# Fitting a minibinder to a greasy patch among charges

How can a binder cover a patch of exposed hydrocarbon while accommodating the charged groups right beside it? That was the problem posed by this site on a bacterial KTSC domain-containing protein, where one helix displayed isoleucines alongside lysines and glutamates. Nonpolar side chains generally benefit from leaving water, whereas charges pay a price for burial.

The target's sequence was: MHTYKNEAENSGVSAYEIGTDFIIIEFEDTNRYLYTYQSTGKEHIEQMKILAITGQGLATYINQHVREHYAEKLT

The starting design, a 71-residue minibinder, was: QKHDKDKKKLKAIFKFLIGILKDLLGMRSKVEEKAKKDPNDKDAKAMVEFLDDIMDALFAILIAITELMDD

Structure prediction before any mutation:
Amino acid sequence: MHTYKNEAENSGVSAYEIGTDFIIIEFEDTNRYLYTYQSTGKEHIEQMKILAITGQGLATYINQHVREHYAEKLT
Amino acid sequence: QKHDKDKKKLKAIFKFLIGILKDLLGMRSKVEEKAKKDPNDKDAKAMVEFLDDIMDALFAILIAITELMDD
């Protein structure tokens, strides 16, 4: 997984992993969640990928637009 | 000195590629909407696949740039 830069501070996201149709988000409590095109929607996944790479606004985006629509809690 | 100049160039490339990626995402959204309205529009479906391939390549490049900037 790749470290999330957290440029904006106060983010609960610590790391991410990107695939073609998914993103895995690790939060600072060490829990990991799988988000897929099917569970979350293609446009949300693509936007989350951009925010993950830029290190800005990912946690806010999840809270506002995605909430708990993940496919699976991995840990 | 040389390291700092390289990092400045990498940041400029990163910012440029992020802008392209955002533009591609916007285009993908429009073309996919067209493909949903007409499932027989094979040109729209092919364009979505093409944009997905380009975006995947850009994500890989951007990840590599972040790793170089963390050096």

All structures and outcomes here were predicted by computer, and none was tested at the bench.

The binder met the site with two helices. On the first, Phe14, Ile18, Leu21, Lys22 and Leu25 lay along the target's Glu46, Ile50, Ile53 and Thr54, while Arg28, Ser29 and Glu32 faced the target's Lys42 and Glu43. On the second, Phe59, Leu62 and Ile63 gathered around target Ile53, and Asp56 reached a target loop at Thr20.

Each trial made one or more swaps in the baseline, the best binder up to that point.

## Trial 1: Phe59→Asn and Met69→Gln

With Phe59→Asn and Met69→Gln, predicted affinity fell sharply, and the baseline stayed. The phenylalanine ring had rested against target Lys49, Ile50 and Ile53, while the methionine only grazed target Lys5. The variant could not be placed reliably on the target. Putting a small amide where a broad ring had been was the likelier cause, although the swaps were not tested separately.

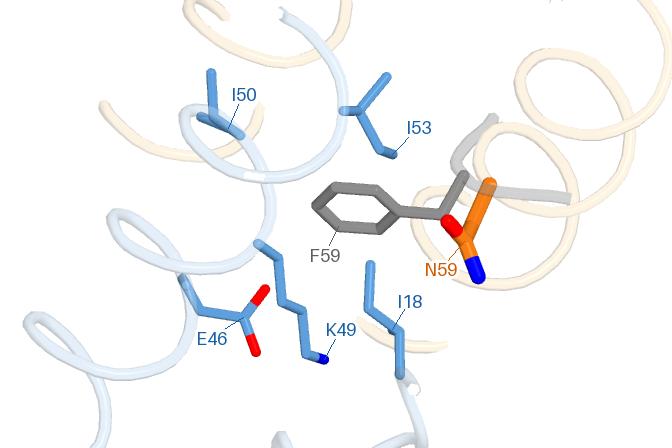
Phe59→Asn laid onto the earlier design's pose, with the old side chain gray, the new one orange, and target residues including Lys49, Ile50 and Ile53 blue. Throughout, dashed lines are the polar contacts of just the one model drawn; the text goes by what most predictions agree on, which may be fewer bonds.

## Trial 2: Leu25→Tyr

Leu25→Tyr left the ranking about where it was and was not kept. On the first helix, leucine had touched target Glu46 and Ile50, but tyrosine retained only Glu46. Nearby, binder Leu21 lost target Ile50 as binder Ile18 picked up target Ile53. The interface seemed to absorb the larger ring by redistributing its packing.

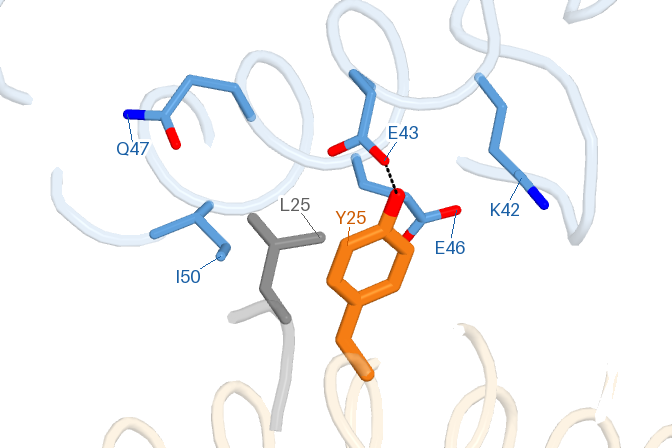
Leu25→Tyr beside target Lys42, Glu43, Glu46, Gln47 and Ile50.

## Trial 3: Leu21→Lys, Ser29→Asn and Glu67→Asn

The combination of Leu21→Lys, Ser29→Asn and Glu67→Asn underperformed in silico and was dropped. In the baseline, the leucine lay against target Ile50, the serine hydrogen-bonded to target Glu43, and the glutamate brushed target His2. No dependable pose emerged for the variant. A charge beside the isoleucine patch may have been costly, but so may the changes to the polar contacts.

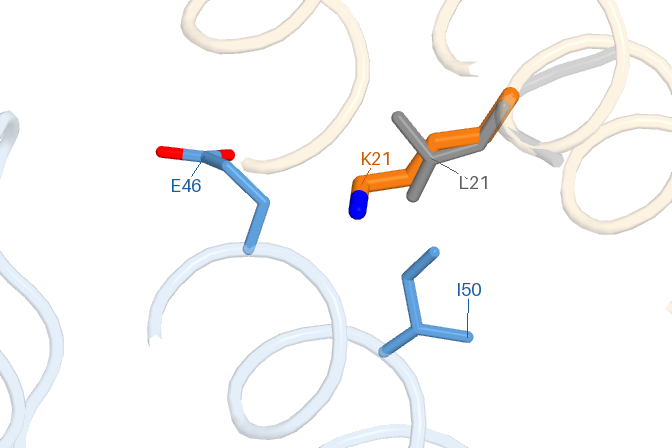
Leu21→Lys laid onto the earlier pose, near target Glu46 and Ile50.

## Trial 4: Phe59→Glu and Ile63→Leu

The predicted effect of Phe59→Glu with Ile63→Leu was roughly neutral, so the baseline stood. Glutamate still touched target Ile53 and formed a salt bridge with target Lys49, though it sat near the like charge of target Glu46. At binder position 63, leucine kept target His2 and exchanged target Ile53 for Tyr16. Binder Asp56 lost its hydrogen bond to target Thr20, and binder Leu62 left target Ile53. The new charge pair may have offset these losses.

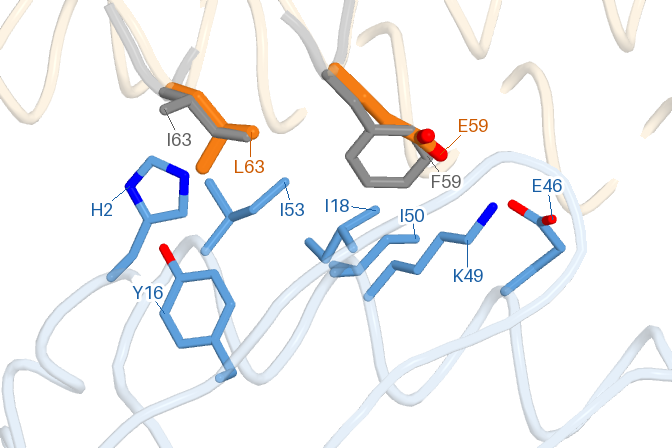
Phe59→Glu and Ile63→Leu among target residues including His2, Tyr16, Glu46, Lys49 and Ile53.

## Trial 5: Lys22→Gln and Ile63→Thr

Lys22→Gln and Ile63→Thr together brought a predicted loss, and neither was retained. The lysine had leaned on target Ile50, a reminder that much of its side chain is hydrocarbon, and the isoleucine had met target His2 and Ile53. The variant's position was too uncertain to read contacts from. Both swaps reduced nonpolar surface, so either could have been responsible.

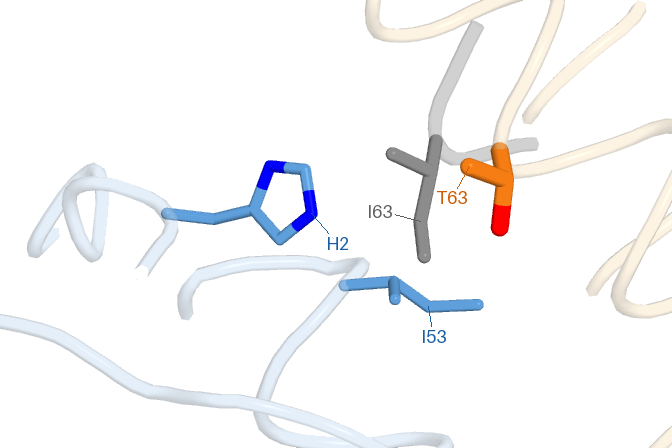
Ile63→Thr with target His2 and Ile53.

## Trial 6: Phe14→Leu, Met55→Ile and Asp70→Leu

A design carrying Phe14→Leu, Met55→Ile and Asp70→Leu ranked far lower and was set aside. Previously, the phenylalanine had covered target Ile53, the methionine had lain against target Glu46, and the aspartate had just reached target Lys5. No convincing complex was predicted afterward. Leucine offers less surface than phenylalanine, and isoleucine less reach than methionine, so packing may have suffered, but no single swap could be blamed.

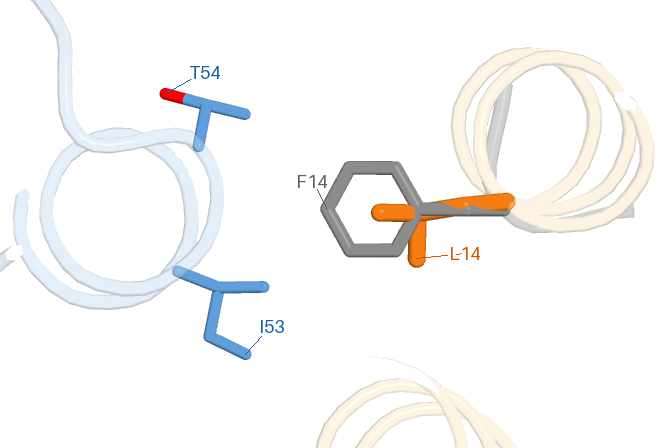
Phe14→Leu laid onto the earlier pose, beside target Ile53 and Thr54.

## Trial 7: Glu32→Arg

Glu32→Arg lowered predicted affinity, so the glutamate remained. From the first helix it had formed a salt bridge with target Lys42, whereas the arginine variant had no trustworthy pose. The charge reversal probably turned attraction into repulsion. Because the swap came alone, the loss could be traced to this position.

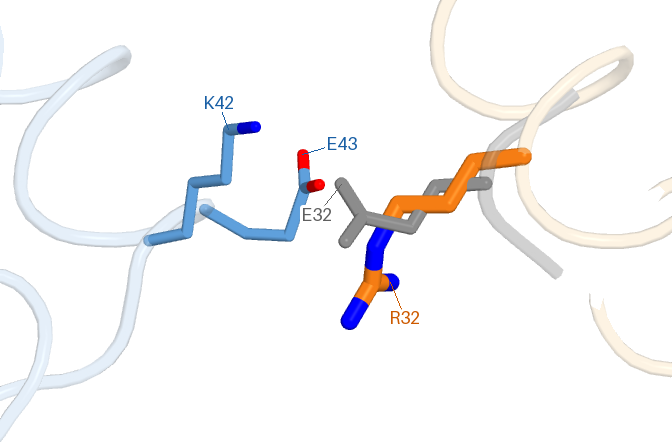
Glu32→Arg near target Lys42 and Glu43.

## Trial 8: Leu21→Pro and Phe59→Leu

Pairing Leu21→Pro with Phe59→Leu had a negative predicted effect, and the baseline held. Both original side chains had contacted target Ile50, with the ring also spanning target Lys49 and Ile53. The new arrangement was unresolved. Proline lacks the backbone hydrogen that a helix uses for bonding and may have distorted the first helix, while losing the ring may have thinned the packing of the second.

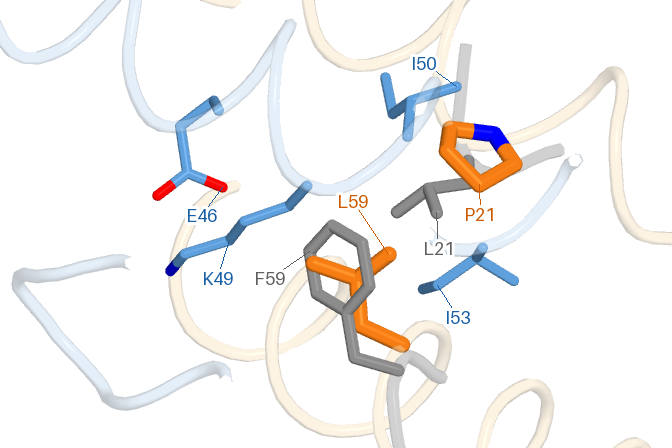
Phe59→Leu and Leu21→Pro with target Glu46, Lys49, Ile50 and Ile53.

## Trial 9: Met55→Leu, Phe59→Trp and Leu62→Phe

A large predicted loss followed Met55→Leu, Phe59→Trp and Leu62→Phe, and all were discarded. The original residues had lined the second helix, facing the target helix from Glu46 to Ile53. Their replacements were also hydrophobic, yet gave no reliable docking. Enlarging neighboring side chains may have crowded the space around target Ile53, although that was only an inference.

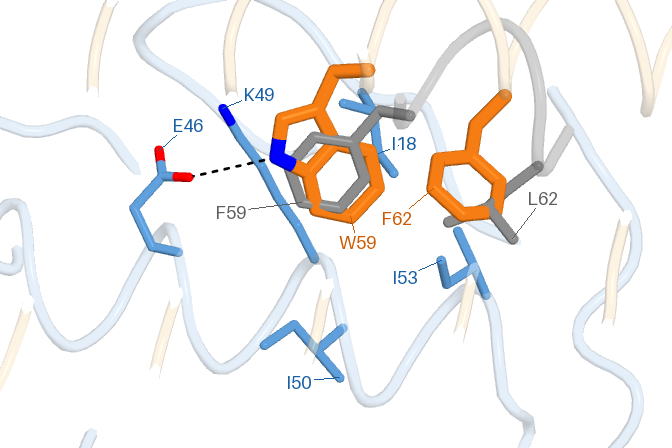
Phe59→Trp and Leu62→Phe with target Ile18, Glu46, Lys49, Ile50 and Ile53.

## Trial 10: Asp56→Asn

Predicted affinity hardly moved with Asp56→Asn, which was not adopted. Aspartate had nestled against Thr20 in the target loop and hydrogen-bonded to it. Asparagine, similar in shape but uncharged, only skimmed target Thr20 and Lys49. That bond apparently added little, perhaps because water could satisfy the same groups.

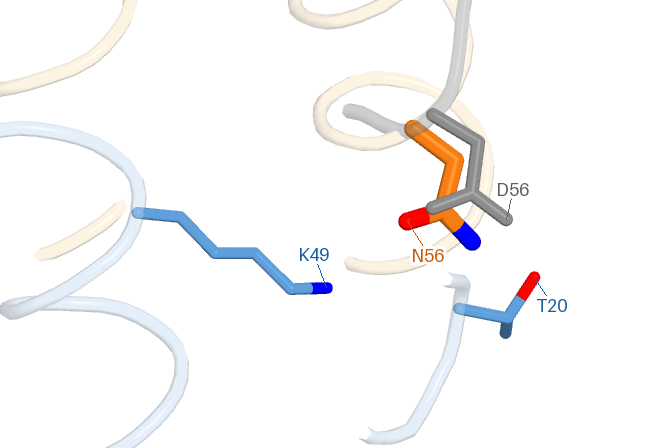
Asp56→Asn near target Thr20 and Lys49.

## Trial 11: Phe59→Tyr

Phe59→Tyr outperformed the baseline in silico and was carried forward. The ring stayed against target Lys49 and Ile53 but exchanged Ile50 for Ile18, on a target strand. Elsewhere, binder Phe14, Asp52 and Ile63 gained contact with target Thr54, Thr20 and Tyr16, respectively, while binder Leu21 lost target Ile50.

Tyrosine preserves the aromatic face and adds a polar tip, which plausibly suited this border between hydrocarbon and charge. No hydrogen bond from the hydroxyl was seen in this model, so the visible change was in the packing.

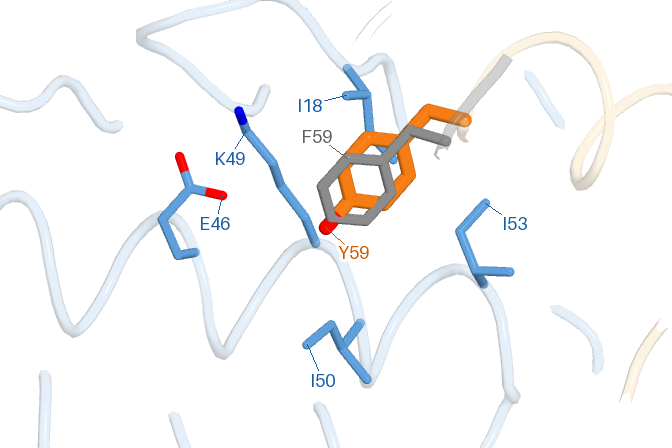
Phe59→Tyr among target Ile18, Glu46, Lys49, Ile50 and Ile53.

## Trial 12: Arg28→Phe

Arg28→Phe ranked lower than the new baseline and was dropped. Arginine had placed a positive charge near target Lys42. Phenylalanine instead lay against that lysine, and binder Tyr59 gained a hydrogen bond to target Glu46. These changes looked favorable, so the contacts did not explain the loss. Removing a like charge was not sufficient in itself.

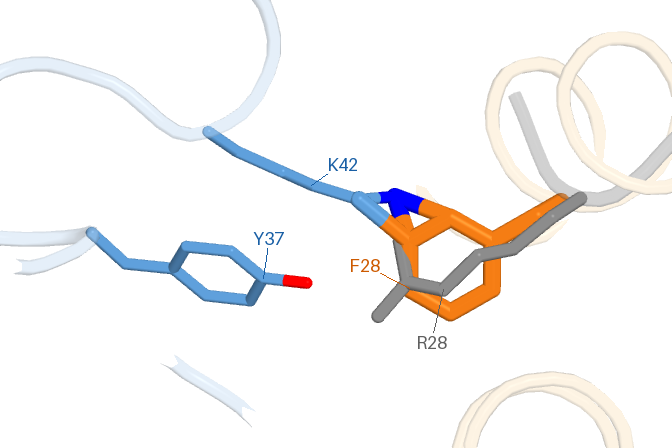
Arg28→Phe beside target Tyr37 and Lys42.

## Trial 13: Phe14→Ser, Ile18→Asn and Glu67→His

The predicted effect of Phe14→Ser, Ile18→Asn and Glu67→His was strongly negative, leaving the baseline unchanged. Binder Phe14 had covered target Ile53 and Thr54, with binder Ile18 lightly touching both, and binder Glu67 had by then formed a hydrogen bond to target His2. The variant found no credible pose. Small polar groups probably stripped hydrophobic cover from the first helix, though replacing the glutamate could also have mattered.

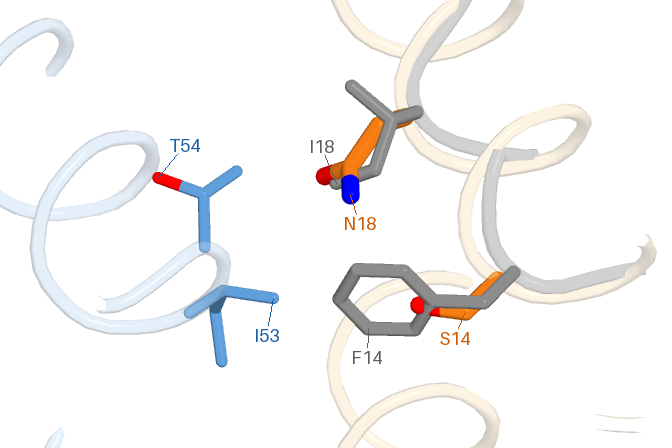
Ile18→Asn and Phe14→Ser laid onto the earlier pose, near target Ile53 and Thr54.

## Trial 14: Asp56→Leu

Asp56→Leu produced no clear predicted gain or loss, and aspartate stayed. Leucine gave up the hydrogen bond to target Thr20 and settled against target Ile18 and Gly19, while binder Tyr59 gained a hydrogen bond to target Glu46. With an acid, an amide and a hydrocarbon all ranking alike, binder position 56 appeared permissive.

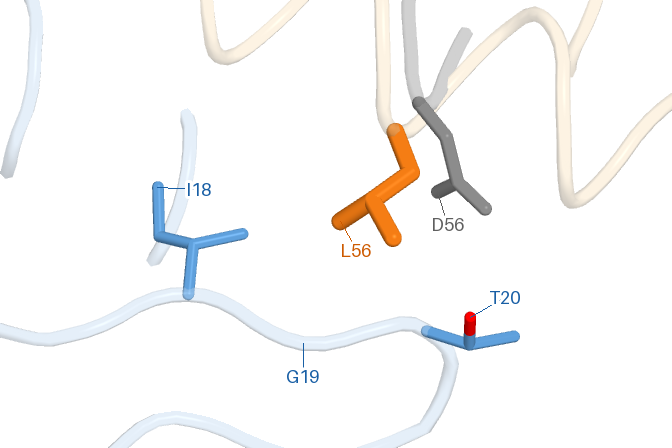
Asp56→Leu alongside target Ile18, Gly19 and Thr20.

## Trial 15: Asp70→Asn

With Asp70→Asn, the design ranked about level with the baseline and did not replace it. Near the binder's C-terminus, aspartate had no lasting contact with the target, and asparagine merely brushed target Lys5. Neutralizing this peripheral charge seemed to matter little.

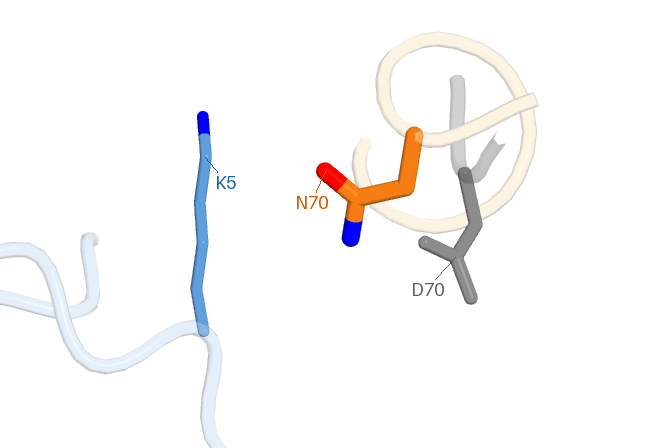
Asp70→Asn with target Lys5.

## Trial 16: Asp70→Leu

Predicted affinity rose with Asp70→Leu, which joined the baseline. Neither side chain touched the target consistently, so the contacts offered no explanation. Charge removal alone was an unlikely reason, given the result with asparagine. Leucine favors helices more than either residue and may have steadied the end of the second helix. The same swap had been part of the large predicted loss in trial 6, showing how little a combined result can say about one member.

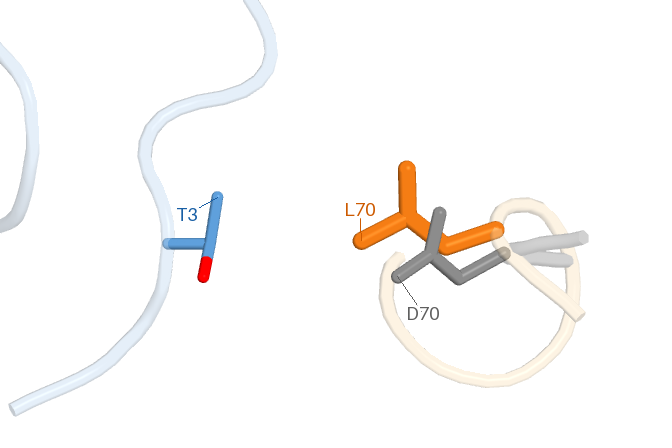
Asp70→Leu with target Thr3.

## Trial 17: Leu25→Ile, Arg28→Asp and Ile63→Val

Together, Leu25→Ile, Arg28→Asp and Ile63→Val gave a predicted gain, and all were carried forward. At binder position 25, isoleucine kept target Glu46 and recovered target Ile50. Aspartate formed a salt bridge with target Lys42, where arginine had presented a like charge. The shorter valine retained target His2 but lost Tyr16 and Ile53.

Meanwhile, binder Asp52 left target Thr20 to pair with Lys42, binder Met55 met target Glu46, and binder Tyr59 hydrogen-bonded to that glutamate's backbone. Better charge matching around target Lys42 was an appealing explanation, since phenylalanine at binder position 28 had offered no such pairing, but no swap was isolated.

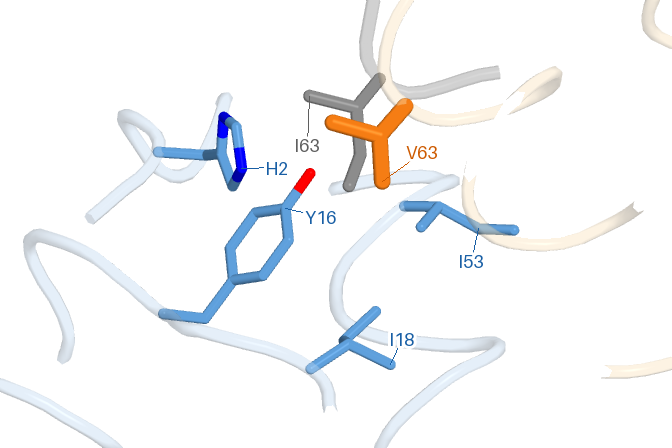
Ile63→Val with target His2, Tyr16, Ile18 and Ile53.

## Trial 18: Gly26→Ala

Gly26→Ala made little difference in silico and was left out. Neither residue at this first-helix position made steady contact with the target, although binder Glu32 lost its packing against target Lys42. Alanine usually stabilizes a helix relative to glycine, but no such benefit showed in the ranking.

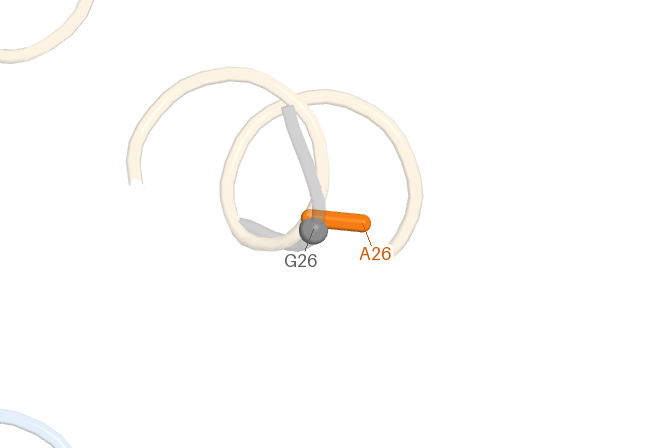
Gly26→Ala, with no target residue close enough to be drawn.

## Trial 19: Asp52→Thr and Val63→Ile

The variant with Asp52→Thr and Val63→Ile ranked higher and became the baseline. Threonine surrendered the aspartate's salt bridge with target Lys42 and only grazed target Thr20, and binder Met55 lost target Glu46. The restored isoleucine reached Tyr16 and Ile18 on the target strand, as well as the His2 that valine had touched. This broader packing may have outweighed the losses, though threonine could have contributed too.

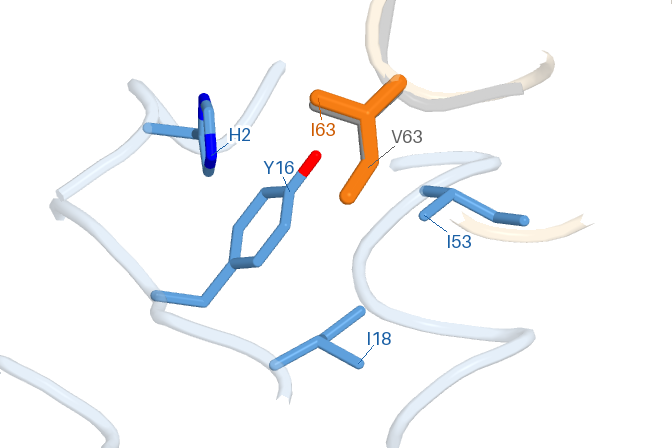
Val63→Ile with target His2, Tyr16, Ile18 and Ile53.

## What the predictions favored at this site

The design from trial 19 was the best overall and ranked far higher than the start, with a confidently predicted interface. It carried Leu25→Ile, Arg28→Asp, Asp52→Thr, Phe59→Tyr and Asp70→Leu.

Its sequence was: QKHDKDKKKLKAIFKFLIGILKDLIGMDSKVEEKAKKDPNDKDAKAMVEFLTDIMDALYAILIAITELMLD

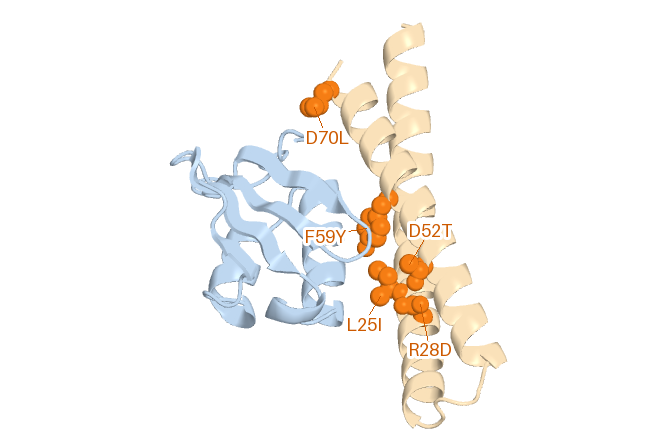
The whole final complex, with the target pale blue, the binder pale orange, and side chains that differ from the start as orange spheres.

The predictions favored nonpolar cover over the target's Ile50, Ile53 and Thr54, supplied by binder Phe14, Ile18, Ile25, Leu62 and the long side chain of Lys22. At binder position 59, tyrosine did best, resting against target Lys49 and Ile53 and finally hydrogen-bonding to target Glu46, although glutamate was tolerated in one combination. Isoleucine at binder position 63 extended the packing onto the target strand, with binder Glu67 hydrogen-bonding to target His2 nearby.

Around target Lys42, the predictions favored acidic partners. The evidence was direct for binder Glu32 and came from a combined trial for Asp28, while a further acid at binder position 52 appeared dispensable. Binder position 56 accepted varied chemistry, and position 70 favored leucine without any steady target contact.

The clearest things to avoid were arginine at binder position 32 and phenylalanine at 28. Combined swaps also argued, less directly, against small or polar replacements along the first helix's nonpolar face, proline within that helix, and added bulk at binder positions 59 and 62 together. In these models, the target preferred closely fitted hydrocarbon over its isoleucines, a polar-tipped ring at their border, and negative charge facing its Lys42.